# Reading an antibody interface on a bacterial transcriptional regulator

An asparagine in a loop just ahead of a helix marked the centre of this site on the target, a bacterial transcriptional regulator. Both chains of the starting antibody Fv reached it with hydrogen bonds.

Target sequence: MTGSAVSKRIGKRIRQIRGGKSISQEDLAGDAGLNRAYVGYIERGERNPSTETLARIAKALKVPLQKLFE

Starting Fv: VH: QVQLKESGPGLVAPSQSLSITCTVSGFPLSKMQVHWVRQPPGKGLEWLGIIYGRGRTFYDSALMSRLSISKDNSKSQVFLKMNSLQSTDTAMYYCASDQNNYDSGLQYWGQGTLVTVSA VL: DVLMTQTPLSLPVSLGDQASISCRSSQIFFDDKEGSFTEWYLQKPGQSPKLLIYKVSIRASGVPDRFSGSGSGTDFTLKISGVEAEDLGVYYCFQSLLYPYTFGGGTQLEIK

Structure prediction before any mutation:
Amino acid sequence: MTGSAVSKRIGKRIRQIRGGKSISQEDLAGDAGLNRAYVGYIERGERNPSTETLARIAKALKVPLQKLFE
Amino acid sequence: QVQLKESGPGLVAPSQSLSITCTVSGFPLSKMQVHWVRQPPGKGLEWLGIIYGRGRTFYDSALMSRLSISKDNSKSQVFLKMNSLQSTDTAMYYCASDQNNYDSGLQYWGQGTLVTVSA
Amino acid sequence: DVLMTQTPLSLPVSLGDQASISCRSSQIFFDDKEGSFTEWYLQKPGQSPKLLIYKVSIRASGVPDRFSGSGSGTDFTLKISGVEAEDLGVYYCFQSLLYPYTFGGGTQLEIK
Repeated sequence: MTGSAVSKRIGKRIRQIRGGKSISQEDLAGDAGLNRAYVGYIERGERNPSTETLARIAKALKVPLQKLFE
Repeated sequence: QVQLKESGPGLVAPSQSLSITCTVSGFPLSKMQVHWVRQPPGKGLEWLGIIYGRGRTFYDSALMSRLSISKDNSKSQVFLKMNSLQSTDTAMYYCASDQNNYDSGLQYWGQGTLVTVSA
Repeated sequence: DVLMTQTPLSLPVSLGDQASISCRSSQIFFDDKEGSFTEWYLQKPGQSPKLLIYKVSIRASGVPDRFSGSGSGTDFTLKISGVEAEDLGVYYCFQSLLYPYTFGGGTQLEIK
């Protein structure tokens, strides 16, 4: 499985969790302290974010980090 | 096409408040983000903060207790307010924007307005 | 906050020389080579800053191809092949990934 496939799975999961909580990409990015465009790239699987970036996103979504990999 | 222009008080006494207006033309302010950047004379650029099209703000960590950014979409104006001025707040103040992108850099800059903090 | 450290502080050149300016970020959040949000600006005397490069390596509109950006991880470089008089001024790197956004300290490109 390529890193692109893993990145797309994580991004899709982030989008699902964010959507289920009715959080906009702009607010997720703001709560994570990240550029809004970067969150968009992550959700589309276009970037391979660091573990630290994923931890910021999980904290902003109020879920354990492991939820992003399921 | 997008144009920004700063307007400020010029000279301000220490301990007073600064208010600077950035007037935007060529694009709806409600759909663009605007940054504030300052430059003390002979020194480097310092990012101060940003306001999103929908009004959310972020600030430099060191200045956030004294700094406020707001806007009036109907007047196409963004406001920078800074309290408790010190001589070290003397700087050229710029507003800047990447319009409504987030990843294309600050393509548009005002000409800047000099604010001098002096007794 | 992300600290952006530029070297050198001053870079004297002859016209036609190659110039290289380095910028190092204090954080490893730039581990995705295509996802780095590093930008370069030129400020000529008496002028507002002008965007040269965004997304590490993409030239802004109207910027000559003698300007090139590269880098990954924490290390970023602006190169100017064949410096011209209009290139003189102060160069700043800038990170726009993590709030608060931060500029580097600047590099003055000047004629020796």

Every structure here, and every verdict on whether a mutation strengthened, weakened or preserved binding, was computed rather than measured. Residues are numbered sequentially along each chain, not by an antibody scheme.

That asparagine, target N35, bonded to heavy-chain Y102 and light-chain S96, L97 and Y101. On one side, CDR-H2 faced the target's acidic E26, D27 and D31; on the other, light-chain F37 lay against target A37, Y38 and Y41. Each round mutated the best design so far, called the template.

## The central loop and its flanks

Round 1 made heavy-chain Y102E in CDR-H3, where tyrosine had a backbone hydrogen bond to target N35 and leaned on R36. Carrying Y102E, the binder formed a predicted interaction that matched the template's, so the template stayed. Glutamate kept the N35 bond and added one to the R36 backbone, perhaps offsetting the lost ring.

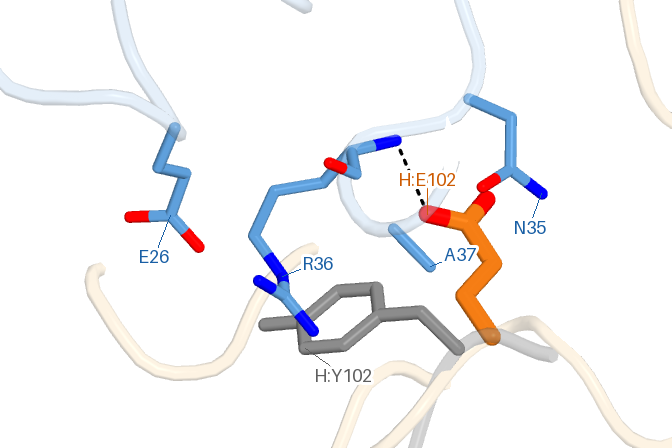
Heavy-chain Y102E, with the old side chain gray, the new one orange, and target E26, N35, R36 and A37 blue. Throughout, dashed lines are the polar contacts of just the one model drawn; the discussion ignores those that don't recur across predictions.

Round 2 tried light-chain L98Q in CDR-L3, where leucine grazed target G33, L34 and R56. The mutation yielded a binder predicted to equal the template and was not kept. Glutamine settled against target R56, apparently adding little.

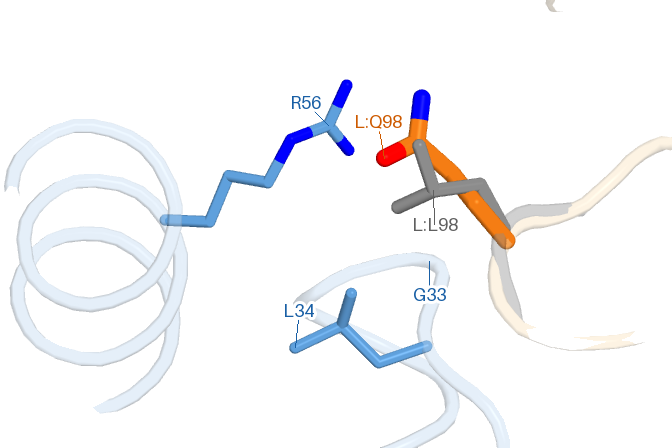
Light-chain L98Q beside target G33, L34 and R56.

Round 3 introduced heavy-chain Y52K in CDR-H2, replacing a ring that rested on target E26. Its predicted effect on binding was unfavorable, and it was dropped. Lysine still touched E26 but formed no salt bridge, suggesting that a broad packing surface mattered more here than opposite charge.

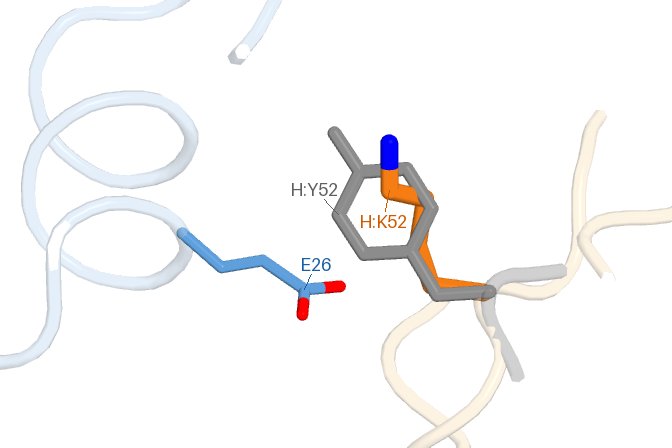
Heavy-chain Y52K beside target E26.

Round 4 paired light-chain D31F and K55R. The aspartate had brushed target N48, P49 and S50, and the lysine target Y41. With both, the modelled interaction matched the template's, and neither was retained. Phenylalanine remained peripheral, while arginine approached the like-charged target R47. New contacts between light-chain E34 and target M1 may have offset any repulsion.

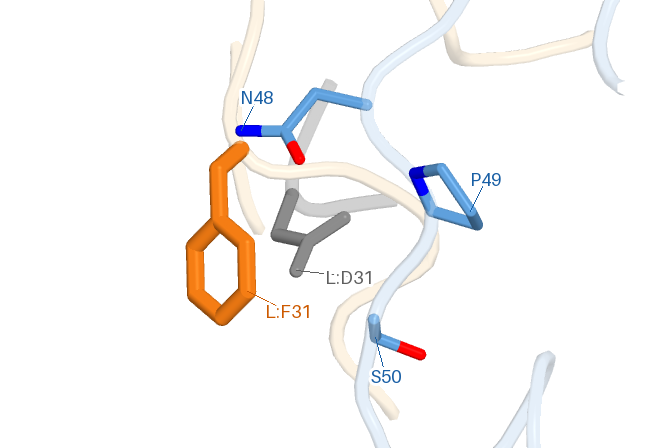
Light-chain D31F with target N48, P49 and S50.

Round 5 made light-chain D32E, lengthening a CDR-L1 acid that lay against target R47. This gave a binder computed to be equivalent, leaving the template unchanged. Glutamate held no lasting contact, so the original one was probably dispensable.

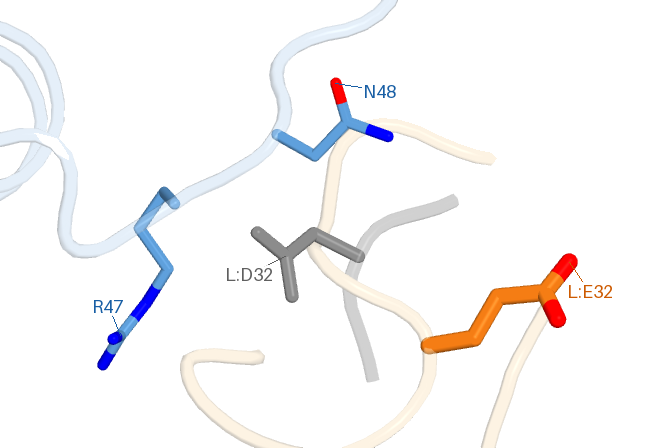
Light-chain D32E with target R47 and N48.

## The acidic helix and the light-chain contacts

Round 6 tried heavy-chain Y52W, again replacing the tyrosine on target E26. The predicted effect on binding was favorable, and this design became the template. Tryptophan covered both E26 and target G30. Glycine leaves a helix surface exposed, and the larger ring plausibly covered that patch better than tyrosine or flexible lysine could.

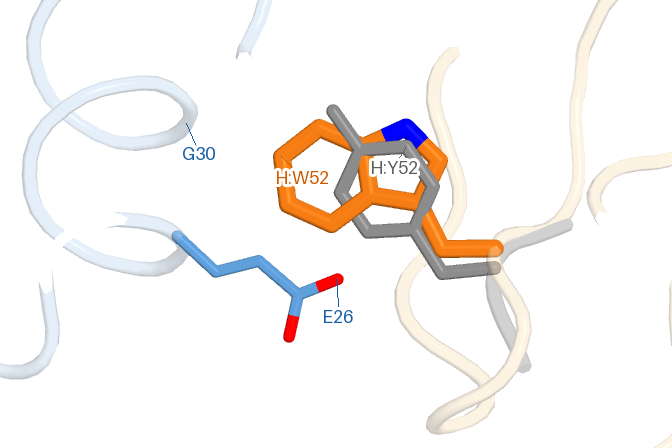
Heavy-chain Y52W with target E26 and G30.

Round 7 combined heavy-chain F58M with light-chain L97G. Phenylalanine had rested on target G30; leucine had touched target Y38 and bonded backbone to backbone with N35. Carrying both, the binder formed a far weaker predicted interaction and was discarded. Methionine only skimmed G30, and glycine kept the backbone bond but lost Y38. Reduced packing was the likely cost, though neither mutation was tested alone.

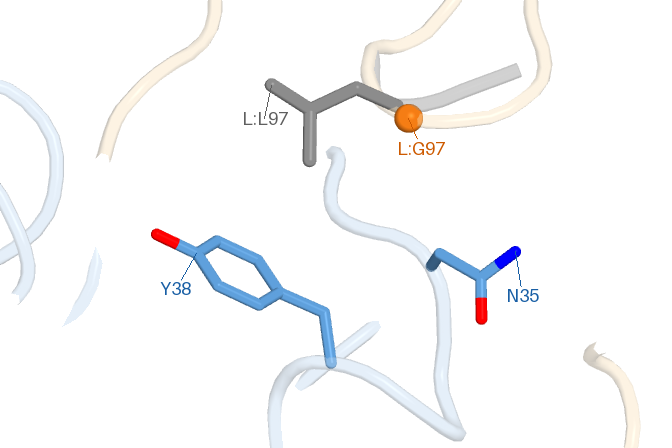
Light-chain L97G with target N35 and Y38.

Round 8 joined heavy-chain R54K to light-chain Y99A. Arginine had formed salt bridges with target E26 and D27, while tyrosine had covered target G33 and L34, with a backbone bond to G33. The pair yielded a binder predicted to be much looser and was dropped. Lysine bridged only to D27, and alanine held G33 but lost L34. Either loss could have contributed.

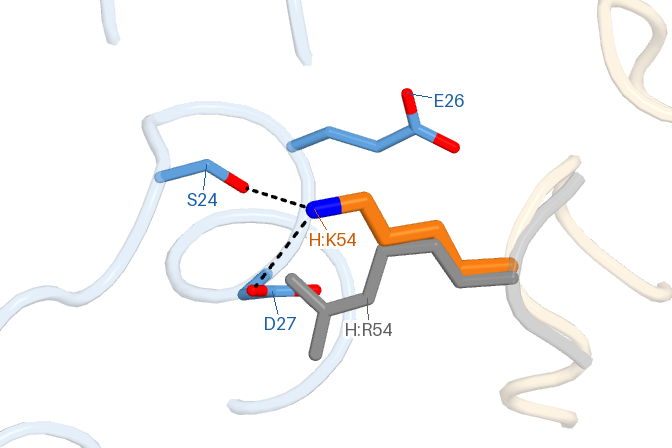
Heavy-chain R54K near target S24, E26 and D27, with the old binder laid onto the new pose.

Round 9 made heavy-chain R56M and Y102L. Arginine had touched target G30 and paired with target D27 and D31; tyrosine had hydrogen-bonded to target N35 and R36. The computed effect on binding was strongly unfavorable, so the template stood. Methionine scarcely reached G30, and leucine had no stable contact. These nonpolar side chains probably suited such a charged surface poorly, although their separate costs were unknown.

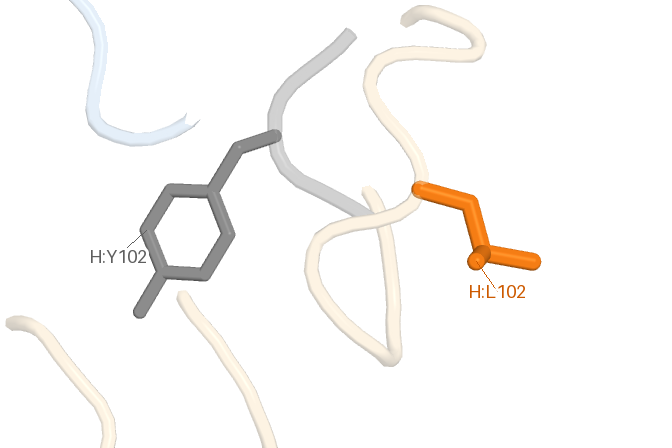
Heavy-chain Y102L, with the old binder laid onto the new pose and no target residue close enough to draw.

Round 10 tested light-chain Y99M, at the tyrosine over target G33 and L34. With methionine, the predicted interaction matched the template's, and tyrosine stayed. The G33 packing and backbone bond survived without the L34 contact, suggesting that the ring was optional and that losing L34 did not by itself explain round 8.

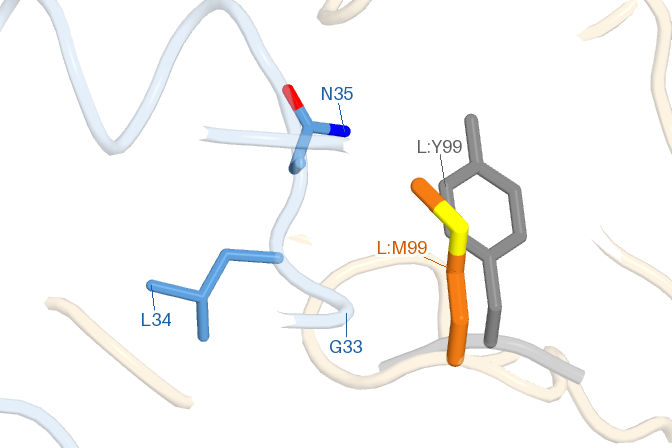
Light-chain Y99M with target G33, L34 and N35.

Round 11 combined light-chain D31F and L97M. Aspartate had grazed target Y38, N48 and P49, while leucine had held target N35 and Y38. The result was a binder expected to equal the template, and it was not adopted. Methionine preserved both of leucine's contacts, as glycine had not. Phenylalanine gained a backbone bond to target N48 and lay along N48, P49 and S50; the contacts did not explain why this brought no gain.

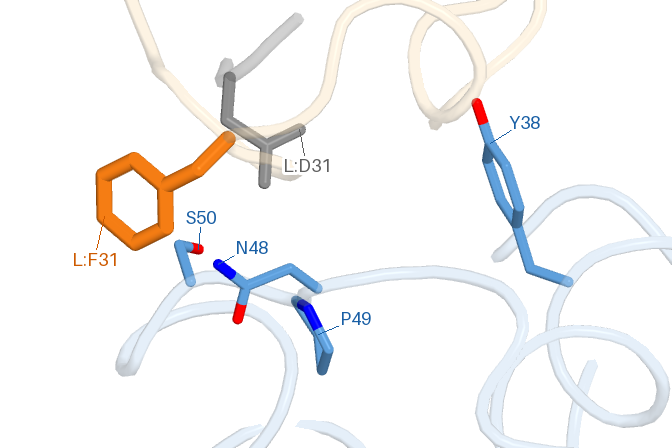
Light-chain D31F with target Y38, N48, P49 and S50.

## Target R36 and the CDR-L1 rim

Round 12 introduced heavy-chain Q33D and Y102E. The CDR-H1 glutamine had no regular partner, and the tyrosine had engaged target N35 and R36. Their predicted effect on binding was favorable, and both entered the template. Each acid formed a salt bridge with R36, whose guanidinium group can serve several partners. Because Y102E alone had been neutral on the earlier template, the gain plausibly required the aspartate, alone or in cooperation with the glutamate.

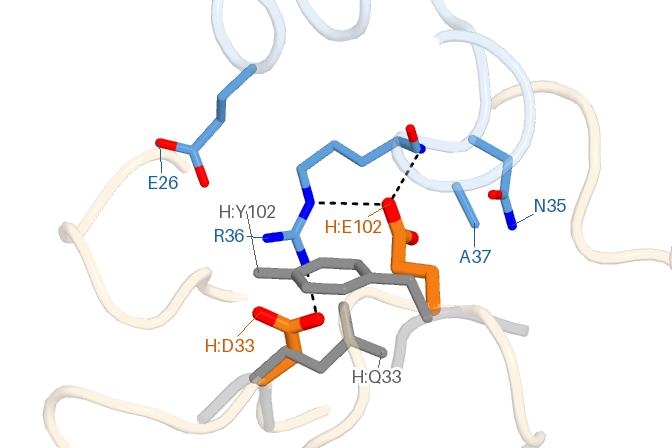
Heavy-chain Y102E and Q33D with target E26, N35, R36 and A37.

Round 13 paired heavy-chain N101Y with light-chain K33Y. Asparagine had hydrogen-bonded to target R36, and lysine had brushed target T2. Carrying both, the binder formed a stronger predicted interaction and became the template. Heavy-chain Y101 lay against R36, whereas light-chain Y33 found no steady partner. Aromatic rings pack well against arginine, making that a plausible explanation, but this round could not divide the credit.

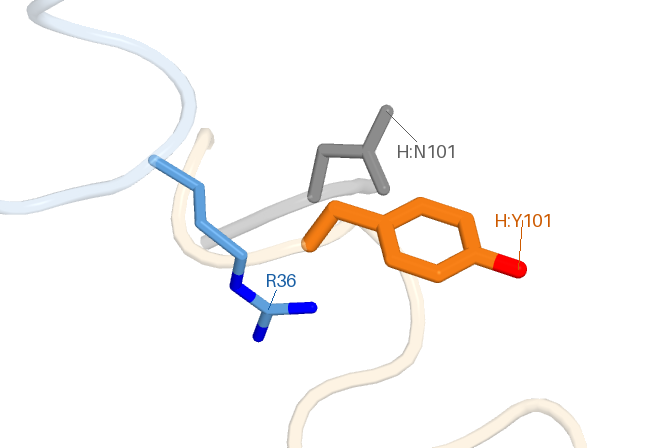
Heavy-chain N101Y beside target R36.

Round 14 made heavy-chain G53P and light-chain G35S. The first glycine had no lasting contact, and the second just reached target R47. Together the mutations yielded a binder modelled as far looser, and were discarded. Proline grazed target R36, serine held no contact, and light-chain K55 lost its hydrogen bond to target Y41. Glycine permits unusual backbone angles, so either replacement might have distorted its loop.

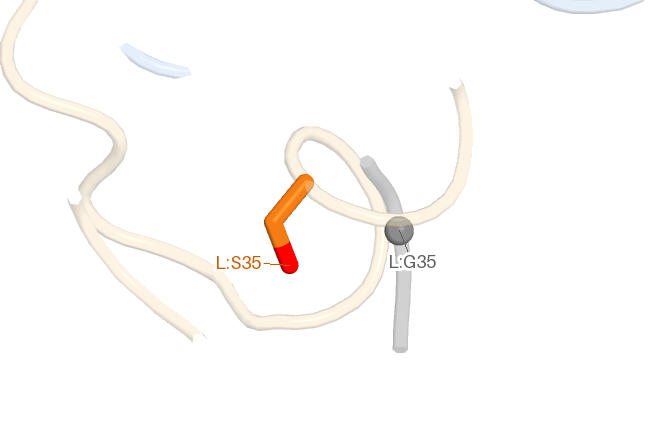
Light-chain G35S, with the old binder laid onto the new pose and no target residue near enough to show.

Round 15 tried heavy-chain Y101T, replacing the ring against target R36. The predicted effect on binding was unfavorable, and tyrosine remained. Threonine only skimmed target R36 and A37, supporting the inference that the ring's packing was useful.

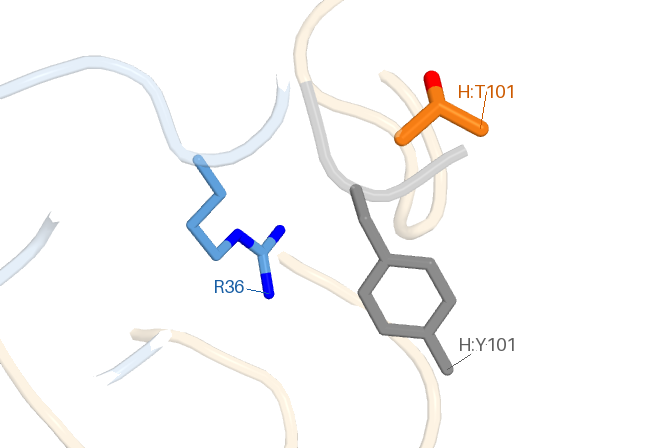
Heavy-chain Y101T beside target R36.

Round 16 combined heavy-chain Y101T with light-chain G35S, changing the tyrosine on target R36 and the glycine near target R47. With both, the predicted interaction was weaker than the template's, and neither was kept. Threonine made only glancing contacts, serine had no steady ones, and heavy-chain E102 lost its salt bridge to R36. A poorer hold on that arginine probably contributed.

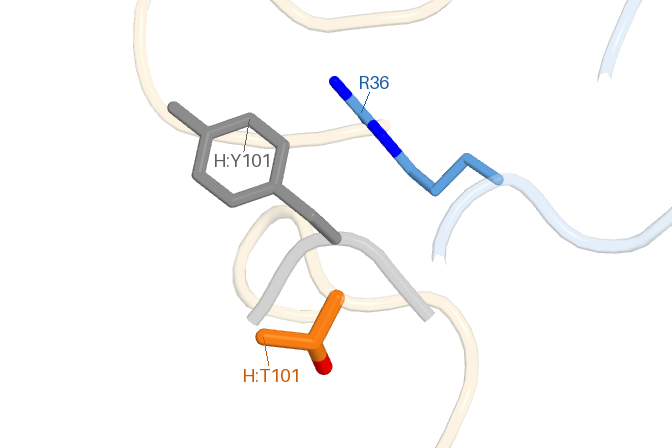
Heavy-chain Y101T with target R36.

Round 17 paired heavy-chain G53P with light-chain Y99M. The glycine had no stable contact, while the tyrosine had held target G33. The pair yielded a binder predicted to be looser and was dropped. Methionine retained G33; proline pressed against target R36, and the salt bridge from heavy-chain E102 disappeared. Since Y99M had been neutral on an earlier template, proline was the likelier cause.

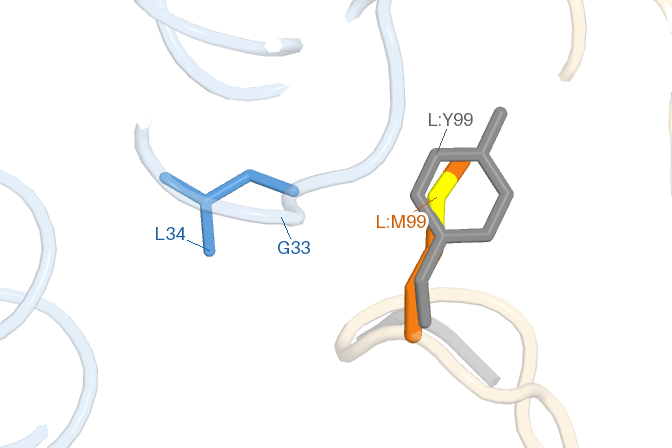
Light-chain Y99M with target G33 and L34.

Round 18 tested light-chain G35S alone, at the glycine bordering target R47. Its computed effect on binding was unfavorable, and the template stayed. Serine found no partner, while the bonds from light-chain D31 to target N48 and the salt bridge from heavy-chain E102 to target R36 were lost. This suggested an indirect cost through loop shape, consistent with rounds 14 and 16.

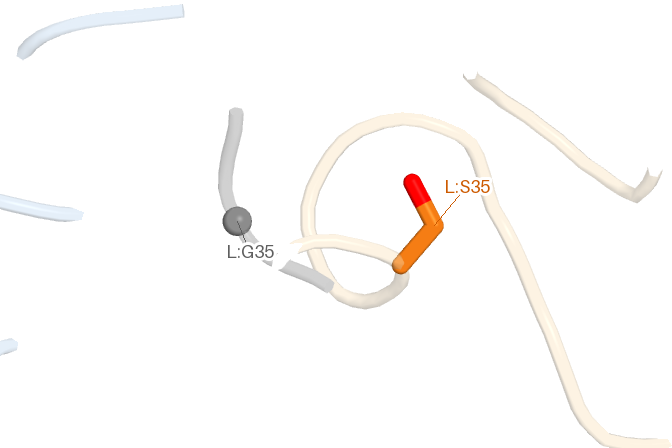
Light-chain G35S, with the old binder overlaid on the new pose and no target residue within drawing range.

## What this target wants from a binder

The best design came from round 13 and was predicted to bind far better than the start. It carried heavy-chain Q33D, Y52W, N101Y and Y102E, plus light-chain K33Y.

Final Fv: VH: QVQLKESGPGLVAPSQSLSITCTVSGFPLSKMDVHWVRQPPGKGLEWLGIIWGRGRTFYDSALMSRLSISKDNSKSQVFLKMNSLQSTDTAMYYCASDQNYEDSGLQYWGQGTLVTVSA VL: DVLMTQTPLSLPVSLGDQASISCRSSQIFFDDYEGSFTEWYLQKPGQSPKLLIYKVSIRASGVPDRFSGSGSGTDFTLKISGVEAEDLGVYYCFQSLLYPYTFGGGTQLEIK

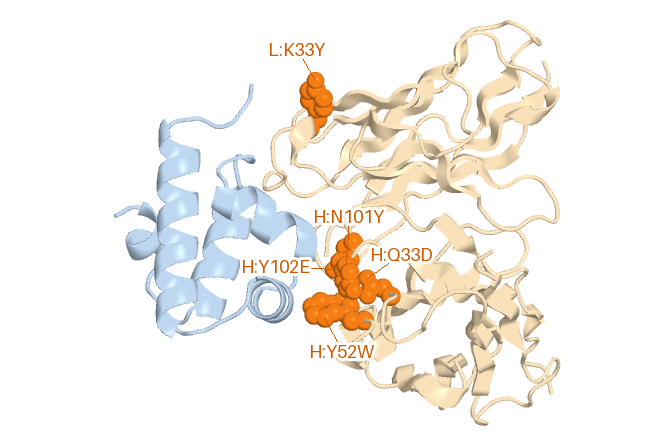
The whole final complex, with the target pale blue, the binder pale orange and side chains that differ from the start as orange spheres.

The predictions favored surrounding target R36 with acids at heavy-chain 33 and 102 and an aromatic ring at heavy-chain 101. Along the acidic helix, they favored tryptophan at heavy-chain 52, which finally touched target E26, G30 and R36. Heavy-chain R54 and R56 supplied salt bridges there and F58 covered target G30, although the case for keeping these three came only from paired mutations.

On the light chain, the favored design kept backbone bonds from positions 96, 97 and 99 to target N35 and G33, with the unmutated F37 spread across the adjoining helix. Leucine or methionine served at light-chain 97, against target Y38, and tyrosine or methionine at 99. Extra contacts from light-chain 31 and 98 brought no predicted benefit.

The predictions argued against lysine at heavy-chain 52, threonine at heavy-chain 101 and serine in place of light-chain G35. Less directly, they also disfavored proline at heavy-chain 53, leucine at heavy-chain 102, and very small residues at light-chain 97 and 99.